Researcher: A surface that mixes arginines, a glutamate, hydrophobic side chains and exposed backbone asks a binder to match charge, shape and hydrogen bonding at once. Here that surface belongs to the thiamine biosynthesis protein ThiS from Gemmatimonadaceae, and the binder is an antibody Fv, numbered sequentially along each chain.

The target is: MSHADIRVFVNERGVSVPAGSTALAAVRALFPEDADGIEAGRLRLTDSRGLPTAADTPVSGGAIFRVVTARERLEDASA

The starting design is: VH: QVQLVQSGAEVKKPGSSVKVSCKASGGSFSDFFMHWVRQAPGQGLEWIGRIVPLIDDTNYNQKFKGRATITADKSTSTAYMELSSLRSEDTAVYYCARDGDYMPFSLAYWGQGTLVTVSS VL: QIQLTQSPSSLSASVGDRVTITCSASSSEGSLYWYQQKPGKAPKAWIYYTDKLESGVPSRFSGSGSGTDYTLTISSLQPEDFATYYCQQDYGDVRTFGGGTKVEIK

In silico complex, binder last:
């Protein structure tokens, strides 16, 4: 069983996390206060395209995540 | 600290290409995105695109797709932006820029700028 | 593509005035940033996440906004604040700048 670290990006900053880590774990490794903000609903997690991403999403190498302020109105992406 | 040092000014003829370099020092090159932004004389800022050097991944402003090529050389910590089929309206100062270490949500580190003048 | 419209494109004001600059997104929202630029210099990061001041930015600056409408306010304009201010939005892995607002003396 390999637990080789993989490299992902949160808000354009690279971080190494163990294989099998979640997107929230990657945020917490770099930005613990932002991870708290996501859990509290003050901040949102998105993929590189700006689409909502679940905090428990497993990460793969080279994944790009963004932490953004919570939206106050309907998402524009599908409507 | 992080420094971004760009290549010198260039004078180019219409139809030619220019390649601007941006050498980073004082931080990890592969852990950050490198952005390119230009500013025509007396005009505003215009984002060209960015590269993720670790994985050689790029994304471009639609306006420049097909003419701009952004590359990186991790071994020299240098990013490049090449713009082809130059026109007089491409005359601008070209900047490389990177997120700040402390608050990496804004472009906090900027190169000194490279003036590219396109004239016949 | 997201478009950002800044208003006004320029303004003249006196030291001590309250100045407000607006930035409107065309169709969606993302994280919104402000930059200050003085002639001949690269832009400086100024405000992030709509309302958070970058290190070293004086407290007379503030940012606000929600949805598509954002403002930068200077409560009491100082001589060193005469500059051009740009908003910038990071949405969908694309960064878009507003057209800028030049703040001039008088």
């Amino acid at each position: 069983m390999s637990h080789a670290d993989i490299r992902v990006f949160v808000n354009e900053r690279g971080v190494s996390v163990p294989a099998g880590s979640t997107a929230l774990a990657a945020v917490r490794a770099l930005f613990p206060e932002d991870a708290d903000g996501i859990e509290a609903g003050r901040l949102r997690l998105t993929d590189s395209r700006g689409l909502p991403t679940a905090a428990d999403t497993p990460v793969s190498g080279g994944a790009i995540f963004r932490v953004v302020t919570a939206r106050e109105r309907l998402e524009d992406a599908s409507a | 600290q992080v420094q971004l040092v760009q290549s010198g000014a260039e004078v180019k003829k219409p139809g030619s290409s220019v390649k601007v370099s941006c050498k980073a020092s004082g931080g990890s090159f592969s852990d950050f995105f490198m952005h390119w932004v230009r500013q025509a004389p007396g005009q505003g800022l215009e984002w060209i695109g960015r590269i993720v050097p670790l994985i050689d991944d790029t994304n471009y402003n639609q306006k420049f797709k097909g003419r701009a090529t952004i590359t990186a050389d991790k071994s020299t910590s240098t990013a490049y932006m090449e713009l082809s089929s130059l026109r007089s309206e491409d005359t601008a100062v070209y900047y490389c820029a990177r997120d700040g270490d402390y608050m990496p949500f804004s472009l906090a580190y900027w190169g000194q700028g490279t003036l590219v003048t396109v004239s016949s | 593509q997201i478009q950002l419209t800044q208003s006004p494109s320029s303004l003249s004001a006196s030291v001590g005035d309250r100045v407000t600059i607006t930035c409107s997104a065309s169709s969606s929202e993302g994280s919104l940033y402000w930059y200050q630029q003085k002639p001949g210099k690269a832009p400086k990061a100024w405000i992030y996440y709509t309302d958070k001041l970058e290190s070293g930015v004086p407290s007379r600056f503030s940012g606000s906004g929600s949805g598509t409408d954002y403002t930068l306010t200077i409560s009491s304009l100082q001589p060193e604040d005469f500059a051009t201010y740009y908003c910038q939005q990071d949405y969908g892995d694309v960064r878009t700048f507003g057209g800028g607002t030049k703040v001039e003396i008088k």

How do they meet?

Modeller: All the structures and binding effects discussed here are predictions, not measurements. Heavy F33, V52 and L54 gather around target F9, while heavy H35 and light R95 engage target E12. Heavy D31 pairs with target R7, light E29 with target R73, and light D90 and D93 with target R66.

Researcher: With that as the current lead, what does heavy V52→L / light E29→D do?

Modeller: It is predicted to impair binding. Leucine adds bulk against target F9, and aspartate shortens the reach toward target R73. Either might matter, but the mutant has no reliable pose in which to check.

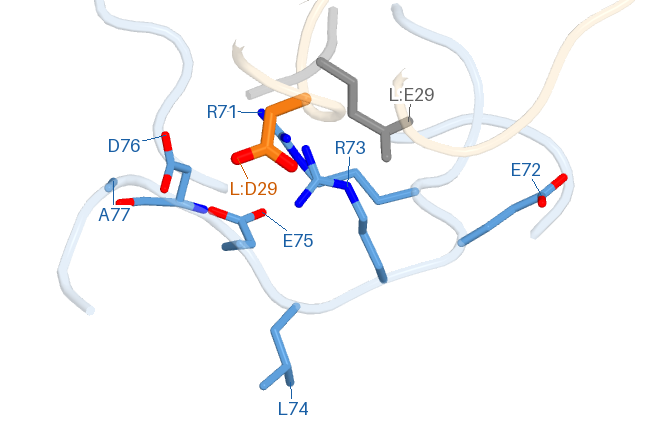
Light E29→D is overlaid on the lead's pose near target R71 and R73, with the old side chain gray, the new one orange and target residues blue. Only one of the repeated predictions is pictured each time, with dashes for its possible hydrogen bonds; the text counts only contacts that most of the models share.

Researcher: And heavy D57→N / light Y91→N?

Modeller: Predicted affinity is lower. Heavy D57 only grazes target I64, as light Y91 does target R71. The mutant cannot be placed with confidence, so the contacts leave this unexplained.

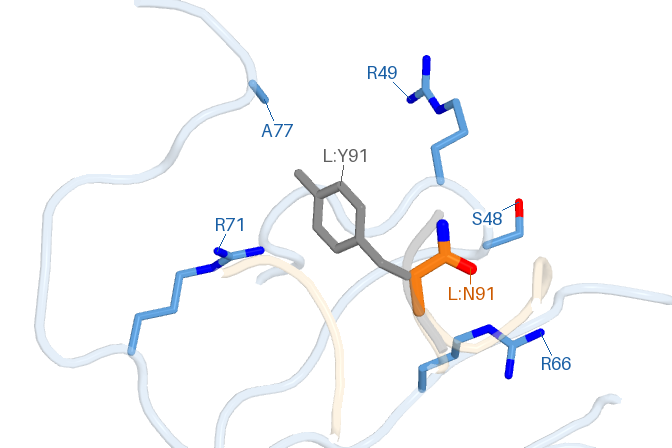
Light Y91→N is overlaid on the lead's pose near target R49 and R71.

Researcher: What about heavy D31→Y / heavy F105→T?

Modeller: That is a predicted loss. Tyrosine removes the charge that pairs with target R7, and threonine removes the ring lying against target N11. Both are plausible costs, though the new geometry is uncertain.

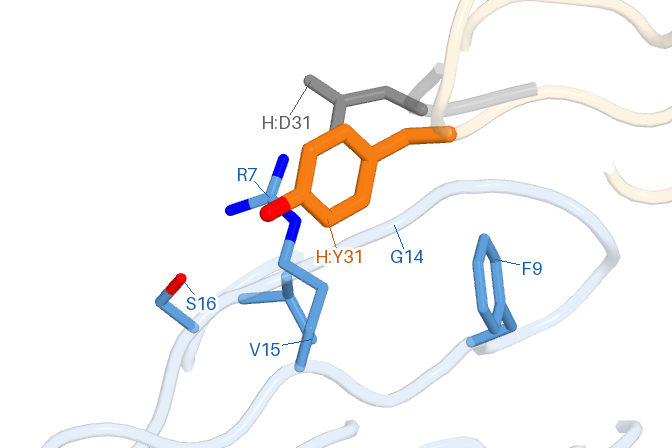
Heavy D31→Y is overlaid on the lead's pose near target R7 and G14.

Researcher: How does heavy M103→G / light S31→D fare?

Modeller: It gives a large predicted gain and becomes the current lead. Light S31 merely brushes target V68, whereas the aspartate hydrogen-bonds to both the backbone and side chain of target T69. Light Y91 also settles against target G50, and the light G92 backbone bonds to target R66. Heavy 103 makes no lasting contact either way; glycine may let CDR-H3 relax, but the two contributions cannot be separated.

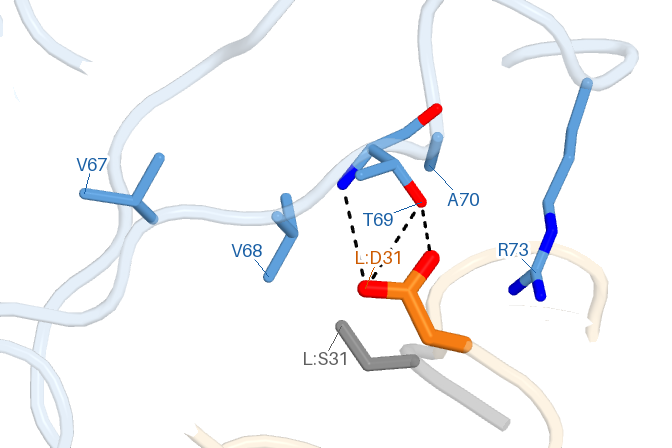
Light S31→D is shown with target V68, T69 and A70.

Researcher: What follows from heavy F105→A / light D90→Q?

Modeller: The modelled interface improves, and both mutations carry forward. Heavy F105 rests on target N11 and R66, while alanine touches target N11 and E12. Light Q90 gives up the salt bridge to target R66, but the heavy G103 backbone gains a hydrogen bond to target N11. Better seating of the loop may outweigh the lost charge pair.

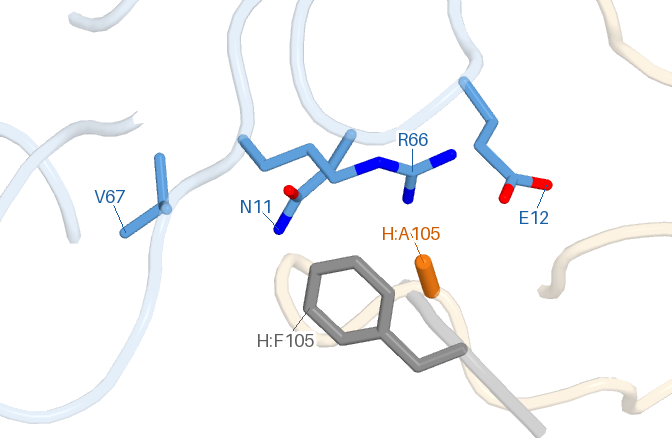
Heavy F105→A appears among target N11, E12 and R66.

Researcher: And heavy D31→W / light D31→Q / light Q90→D?

Modeller: This mutant is predicted to destabilize the complex greatly. Tryptophan spreads over target R7, G14 and V15 but cannot keep the salt bridge. Light Q31 holds the side chain of target T69 and releases its backbone. Light D90 regains target R66 while bringing negative charge near target E12, so several polar penalties may add up.

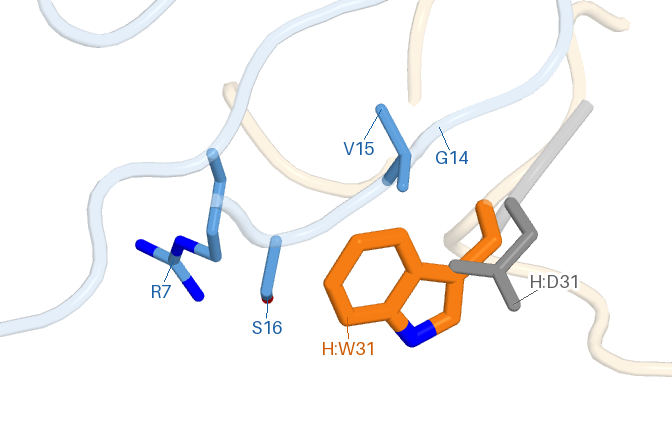
Heavy D31→W is drawn beside target R7, G14 and V15.

Researcher: What happens with heavy F32→D / heavy H35→W?

Modeller: The modelled interface deteriorates. Heavy D32 exchanges packing on target R13 for a salt bridge, but target E12 loses both its hydrogen bond from heavy H35 and its salt bridge with light R95. Stripping that carboxylate of partners probably costs more than the new pair returns.

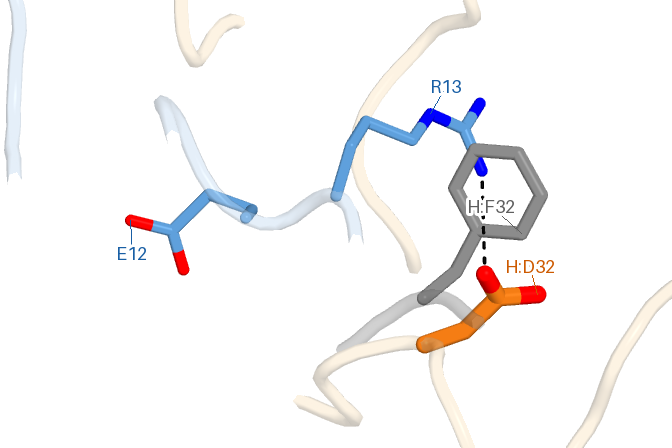
Heavy F32→D is shown with target E12 and R13.

Researcher: What of heavy F32→E / heavy D101→Y / heavy P104→N?

Modeller: Predicted affinity is higher, making this the current lead. Heavy Y101 takes over the packing on target R13 that heavy 32 gives up; an aromatic ring suits arginine's flat guanidinium group. Heavy 104 goes from a faint touch on target N11 to no steady contact. Light E29 also picks up target R44 and R73, so the benefit may be distributed.

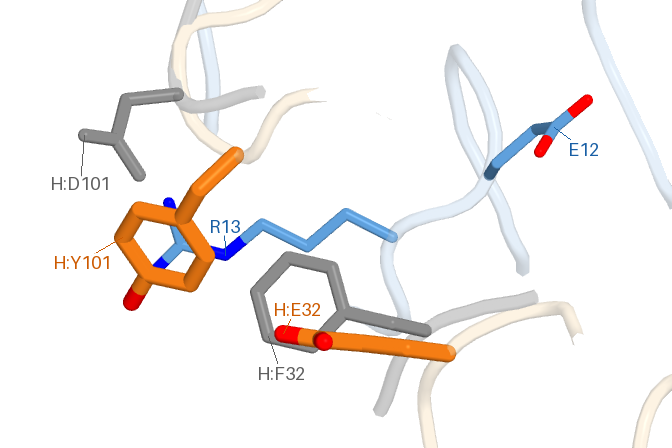
Heavy D101→Y and heavy F32→E appear near target E12 and R13.

Researcher: And heavy F33→H / light E29→F?

Modeller: The predicted loss is large. Heavy F33 packs against target F9, E12 and I64, where histidine offers a smaller, more polar ring. Phenylalanine at light 29 cannot form the salt bridge to target R73. These are inferences from the lead, since no dependable pose emerges.

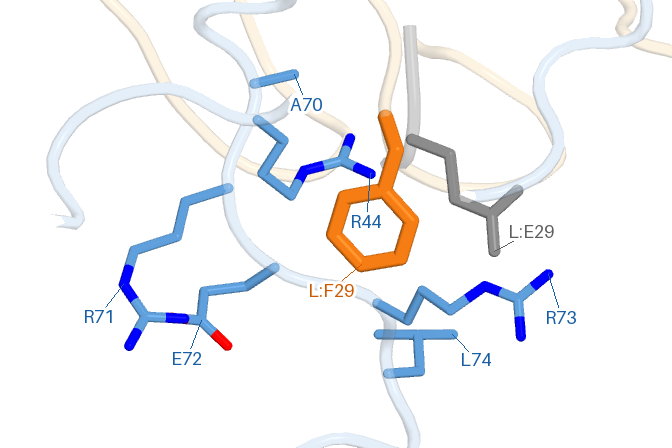
Light E29→F is overlaid on the lead's pose near target R44 and R73.

Researcher: How about heavy I55→L / heavy Y101→D / light G92→D?

Modeller: Predicted affinity is much lower, and the pose shifts. Leucine keeps the contacts with target F9 and G62, and heavy D101 swaps packing on target R13 for a salt bridge. Light 92 loses its backbone hydrogen bond to target R66, which suggests that this part of CDR-L3 may need glycine's small size or flexibility.

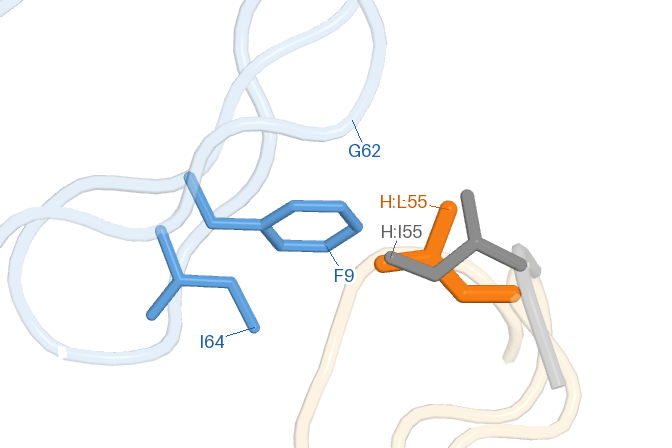
Heavy I55→L is drawn with target F9, G62 and I64.

Researcher: What does heavy V52→Y / light S28→F / light D93→Y do?

Modeller: It is predicted to impair binding severely. Heavy Y52 may crowd target F9, and light Y93 lacks the charge that pairs with target R66. Light S28 has little contact to lose. The mutant's placement is too uncertain to single out a cause.

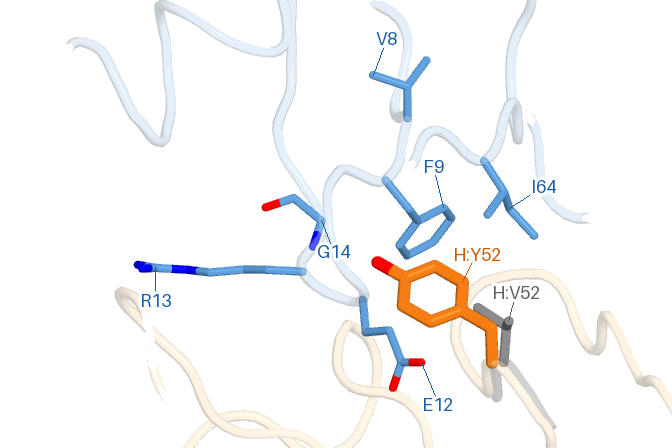
Heavy V52→Y is overlaid on the lead's pose near target F9 and I64.

Researcher: And heavy L54→F / light D93→N / light R95→K?

Modeller: The modelled interface deteriorates sharply. Heavy F54 still covers target R7 and F9, and light N93 still holds the backbone of target S48. However, asparagine loses the salt bridge to target R66, and lysine hardly reaches target E12, which arginine bridges. Those charge pairs are the likeliest cost, even though each substitution looks conservative.

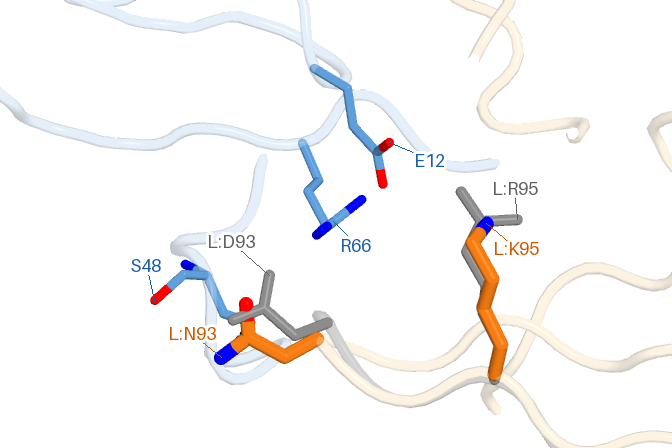
Light D93→N and light R95→K appear with target E12, S48 and R66.

Researcher: What about heavy L54→E / light Y91→L?

Modeller: Predicted affinity is essentially unchanged, and the current lead stays. Glutamate turns packing on target R7 into a salt bridge while still lying against target F9. Leucine loosens the contact with target G50, and light E29 lets go of target R44 and R73, so the effects may cancel.

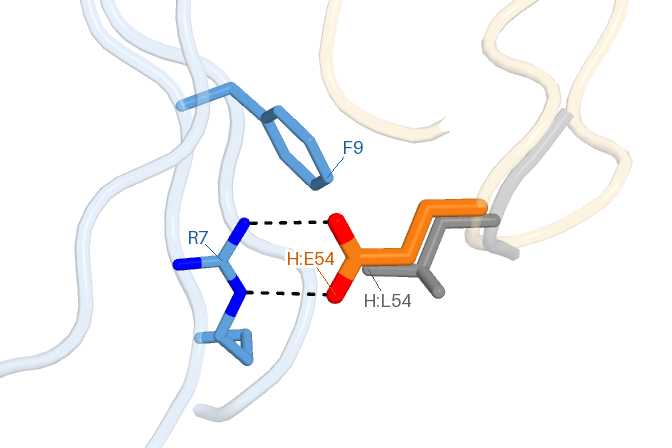
Heavy L54→E is shown beside target R7 and F9.

Researcher: How does light Y49→N / light Q90→W compare?

Modeller: It is predicted to destabilize the complex markedly. Light 49 loses its packing on target T69. Tryptophan engages target N11 and R66 more than glutamine does, yet light Y91 leaves target G50 and light E29 leaves target R73. The large ring may make its contacts at its neighbours' expense.

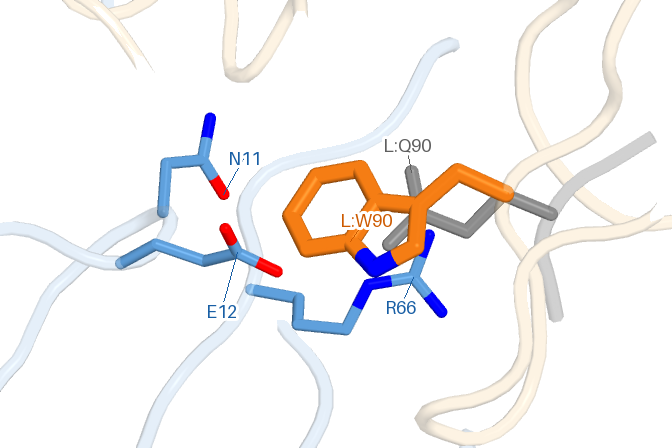
Light Q90→W is drawn among target N11, E12 and R66.

Researcher: And heavy R50→V / heavy D99→G / light D31→N?

Modeller: This is a predicted loss. Heavy 50 gives up only marginal contacts. Glycine removes the like charge near target E12, but also the packing against it. Light N31 bonds to the backbone of target V67 and T69, dropping target A70 and the T69 side chain. Lost packing and rearranged hydrogen bonds could both contribute.

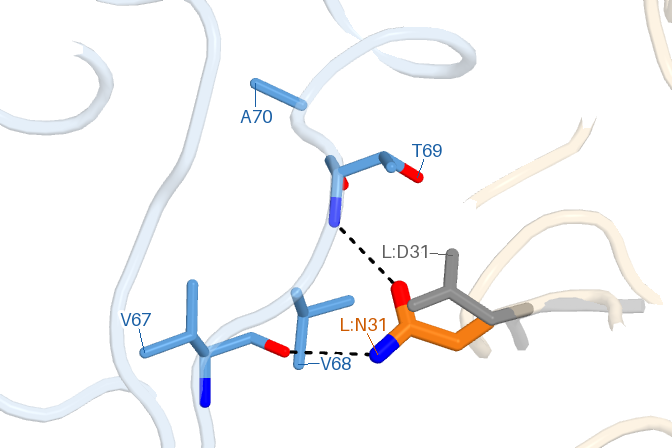
Light D31→N appears alongside target V67 through A70.

Researcher: What happens with light S28→D / light Y91→L / light R95→L?

Modeller: Predicted affinity is lower. Light D28 gains a backbone hydrogen bond to target R71, but light L91 only skims target G50, and light L95 abandons target E12. As with lysine, losing that salt bridge is a reasonable suspect, although neither mutant isolates it.

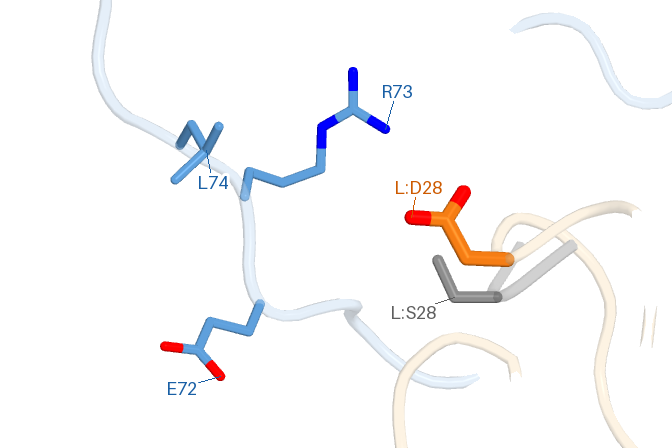
Light S28→D is shown near target E72, R73 and L74.

Researcher: What about heavy E32→F / heavy D99→V / heavy A105→Y?

Modeller: It is predicted to stabilize the complex and becomes the current lead. Heavy F32 again packs against target R13. Valine keeps the contact with target E12 without aspartate's repulsion. Where heavy A105 has no steady contact in the preceding lead, tyrosine lies against target N11, E12 and R66 and hydrogen-bonds to target N11 and the V67 backbone. All three may help, despite light D31 losing its bond to the target T69 backbone.

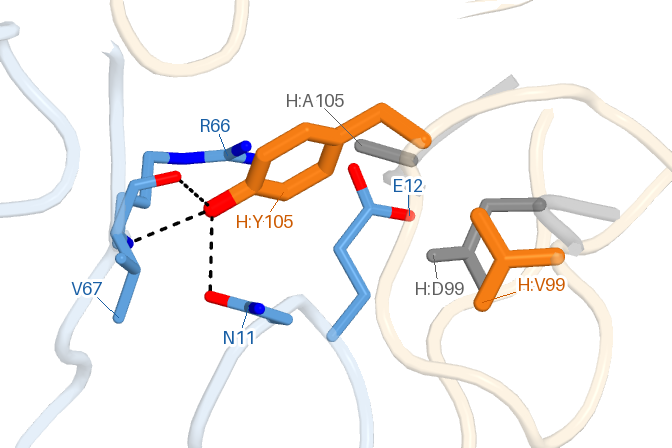
Heavy A105→Y and heavy D99→V appear with target N11, E12, R66 and V67.

Researcher: And heavy S30→N / heavy Y101→D / heavy Y105→Q?

Modeller: Predicted binding holds about level, so the current lead stays. Heavy 30 remains at the fringe of target F9, and heavy 101 keeps its backbone bond to target R13. Glutamine reproduces tyrosine's hydrogen bonds to target N11 and V67 and adds one to target R66, perhaps offsetting its reduced packing.

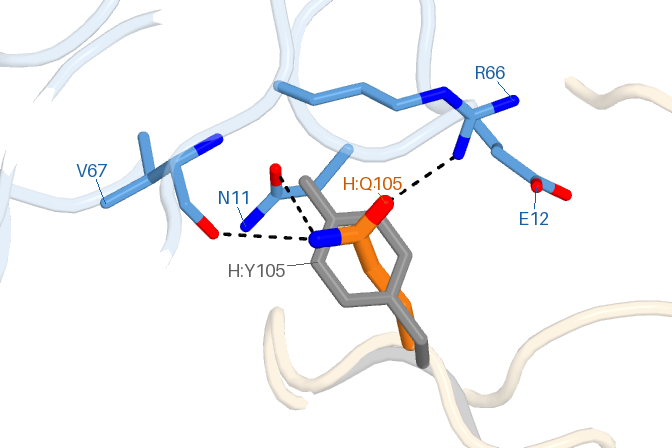
Heavy Y105→Q is drawn with target N11, R66 and V67.

Researcher: Which design ranks highest overall?

Modeller: The one carrying heavy D99→V / D101→Y / M103→G / P104→N / F105→Y and light S31→D / D90→Q. Its predicted affinity is far higher than the starting design's, and its interface is modelled with confidence.

Its sequence is: VH: QVQLVQSGAEVKKPGSSVKVSCKASGGSFSDFFMHWVRQAPGQGLEWIGRIVPLIDDTNYNQKFKGRATITADKSTSTAYMELSSLRSEDTAVYYCARVGYYGNYSLAYWGQGTLVTVSS VL: QIQLTQSPSSLSASVGDRVTITCSASSSEGDLYWYQQKPGKAPKAWIYYTDKLESGVPSRFSGSGSGTDYTLTISSLQPEDFATYYCQQQYGDVRTFGGGTKVEIK

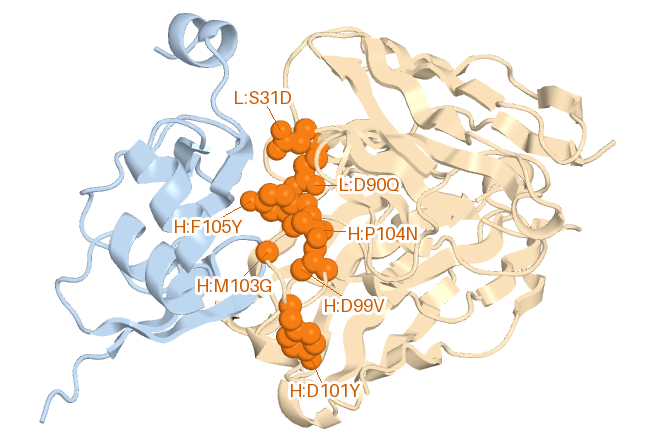
The whole final complex shows the target in pale blue and the binder in pale orange, with side chains that differ from the start as orange spheres.

Researcher: What does this target want from a binder?

Modeller: The predictions favor carboxylates facing its arginines: heavy D31 at target R7, light D93 at target R66, and light D31 at target R71 and the neighbouring T69. Around target E12 they favor a hydrogen bond from heavy H35, positive charge from light R95 and neutral packing from heavy V99.

Target F9 suits the hydrophobic cluster of heavy F33, V52, L54 and I55, though glutamate appears tolerable at heavy 54, and target R13 accepts an aromatic neighbour. Heavy 105 does well with a side chain that hydrogen-bonds to target N11 and the V67 backbone, such as tyrosine or glutamine. Glycines at heavy 103 and light 92 offer their backbones to target N11 and R66.

Because the mutations come in groups, these preferences remain inferences. The predictions argue against extra bulk at heavy 35, heavy 52 and light 90, against aspartate at light 92, and against giving up the salt bridges of heavy D31, light D93 and light R95, even for a similar-looking residue.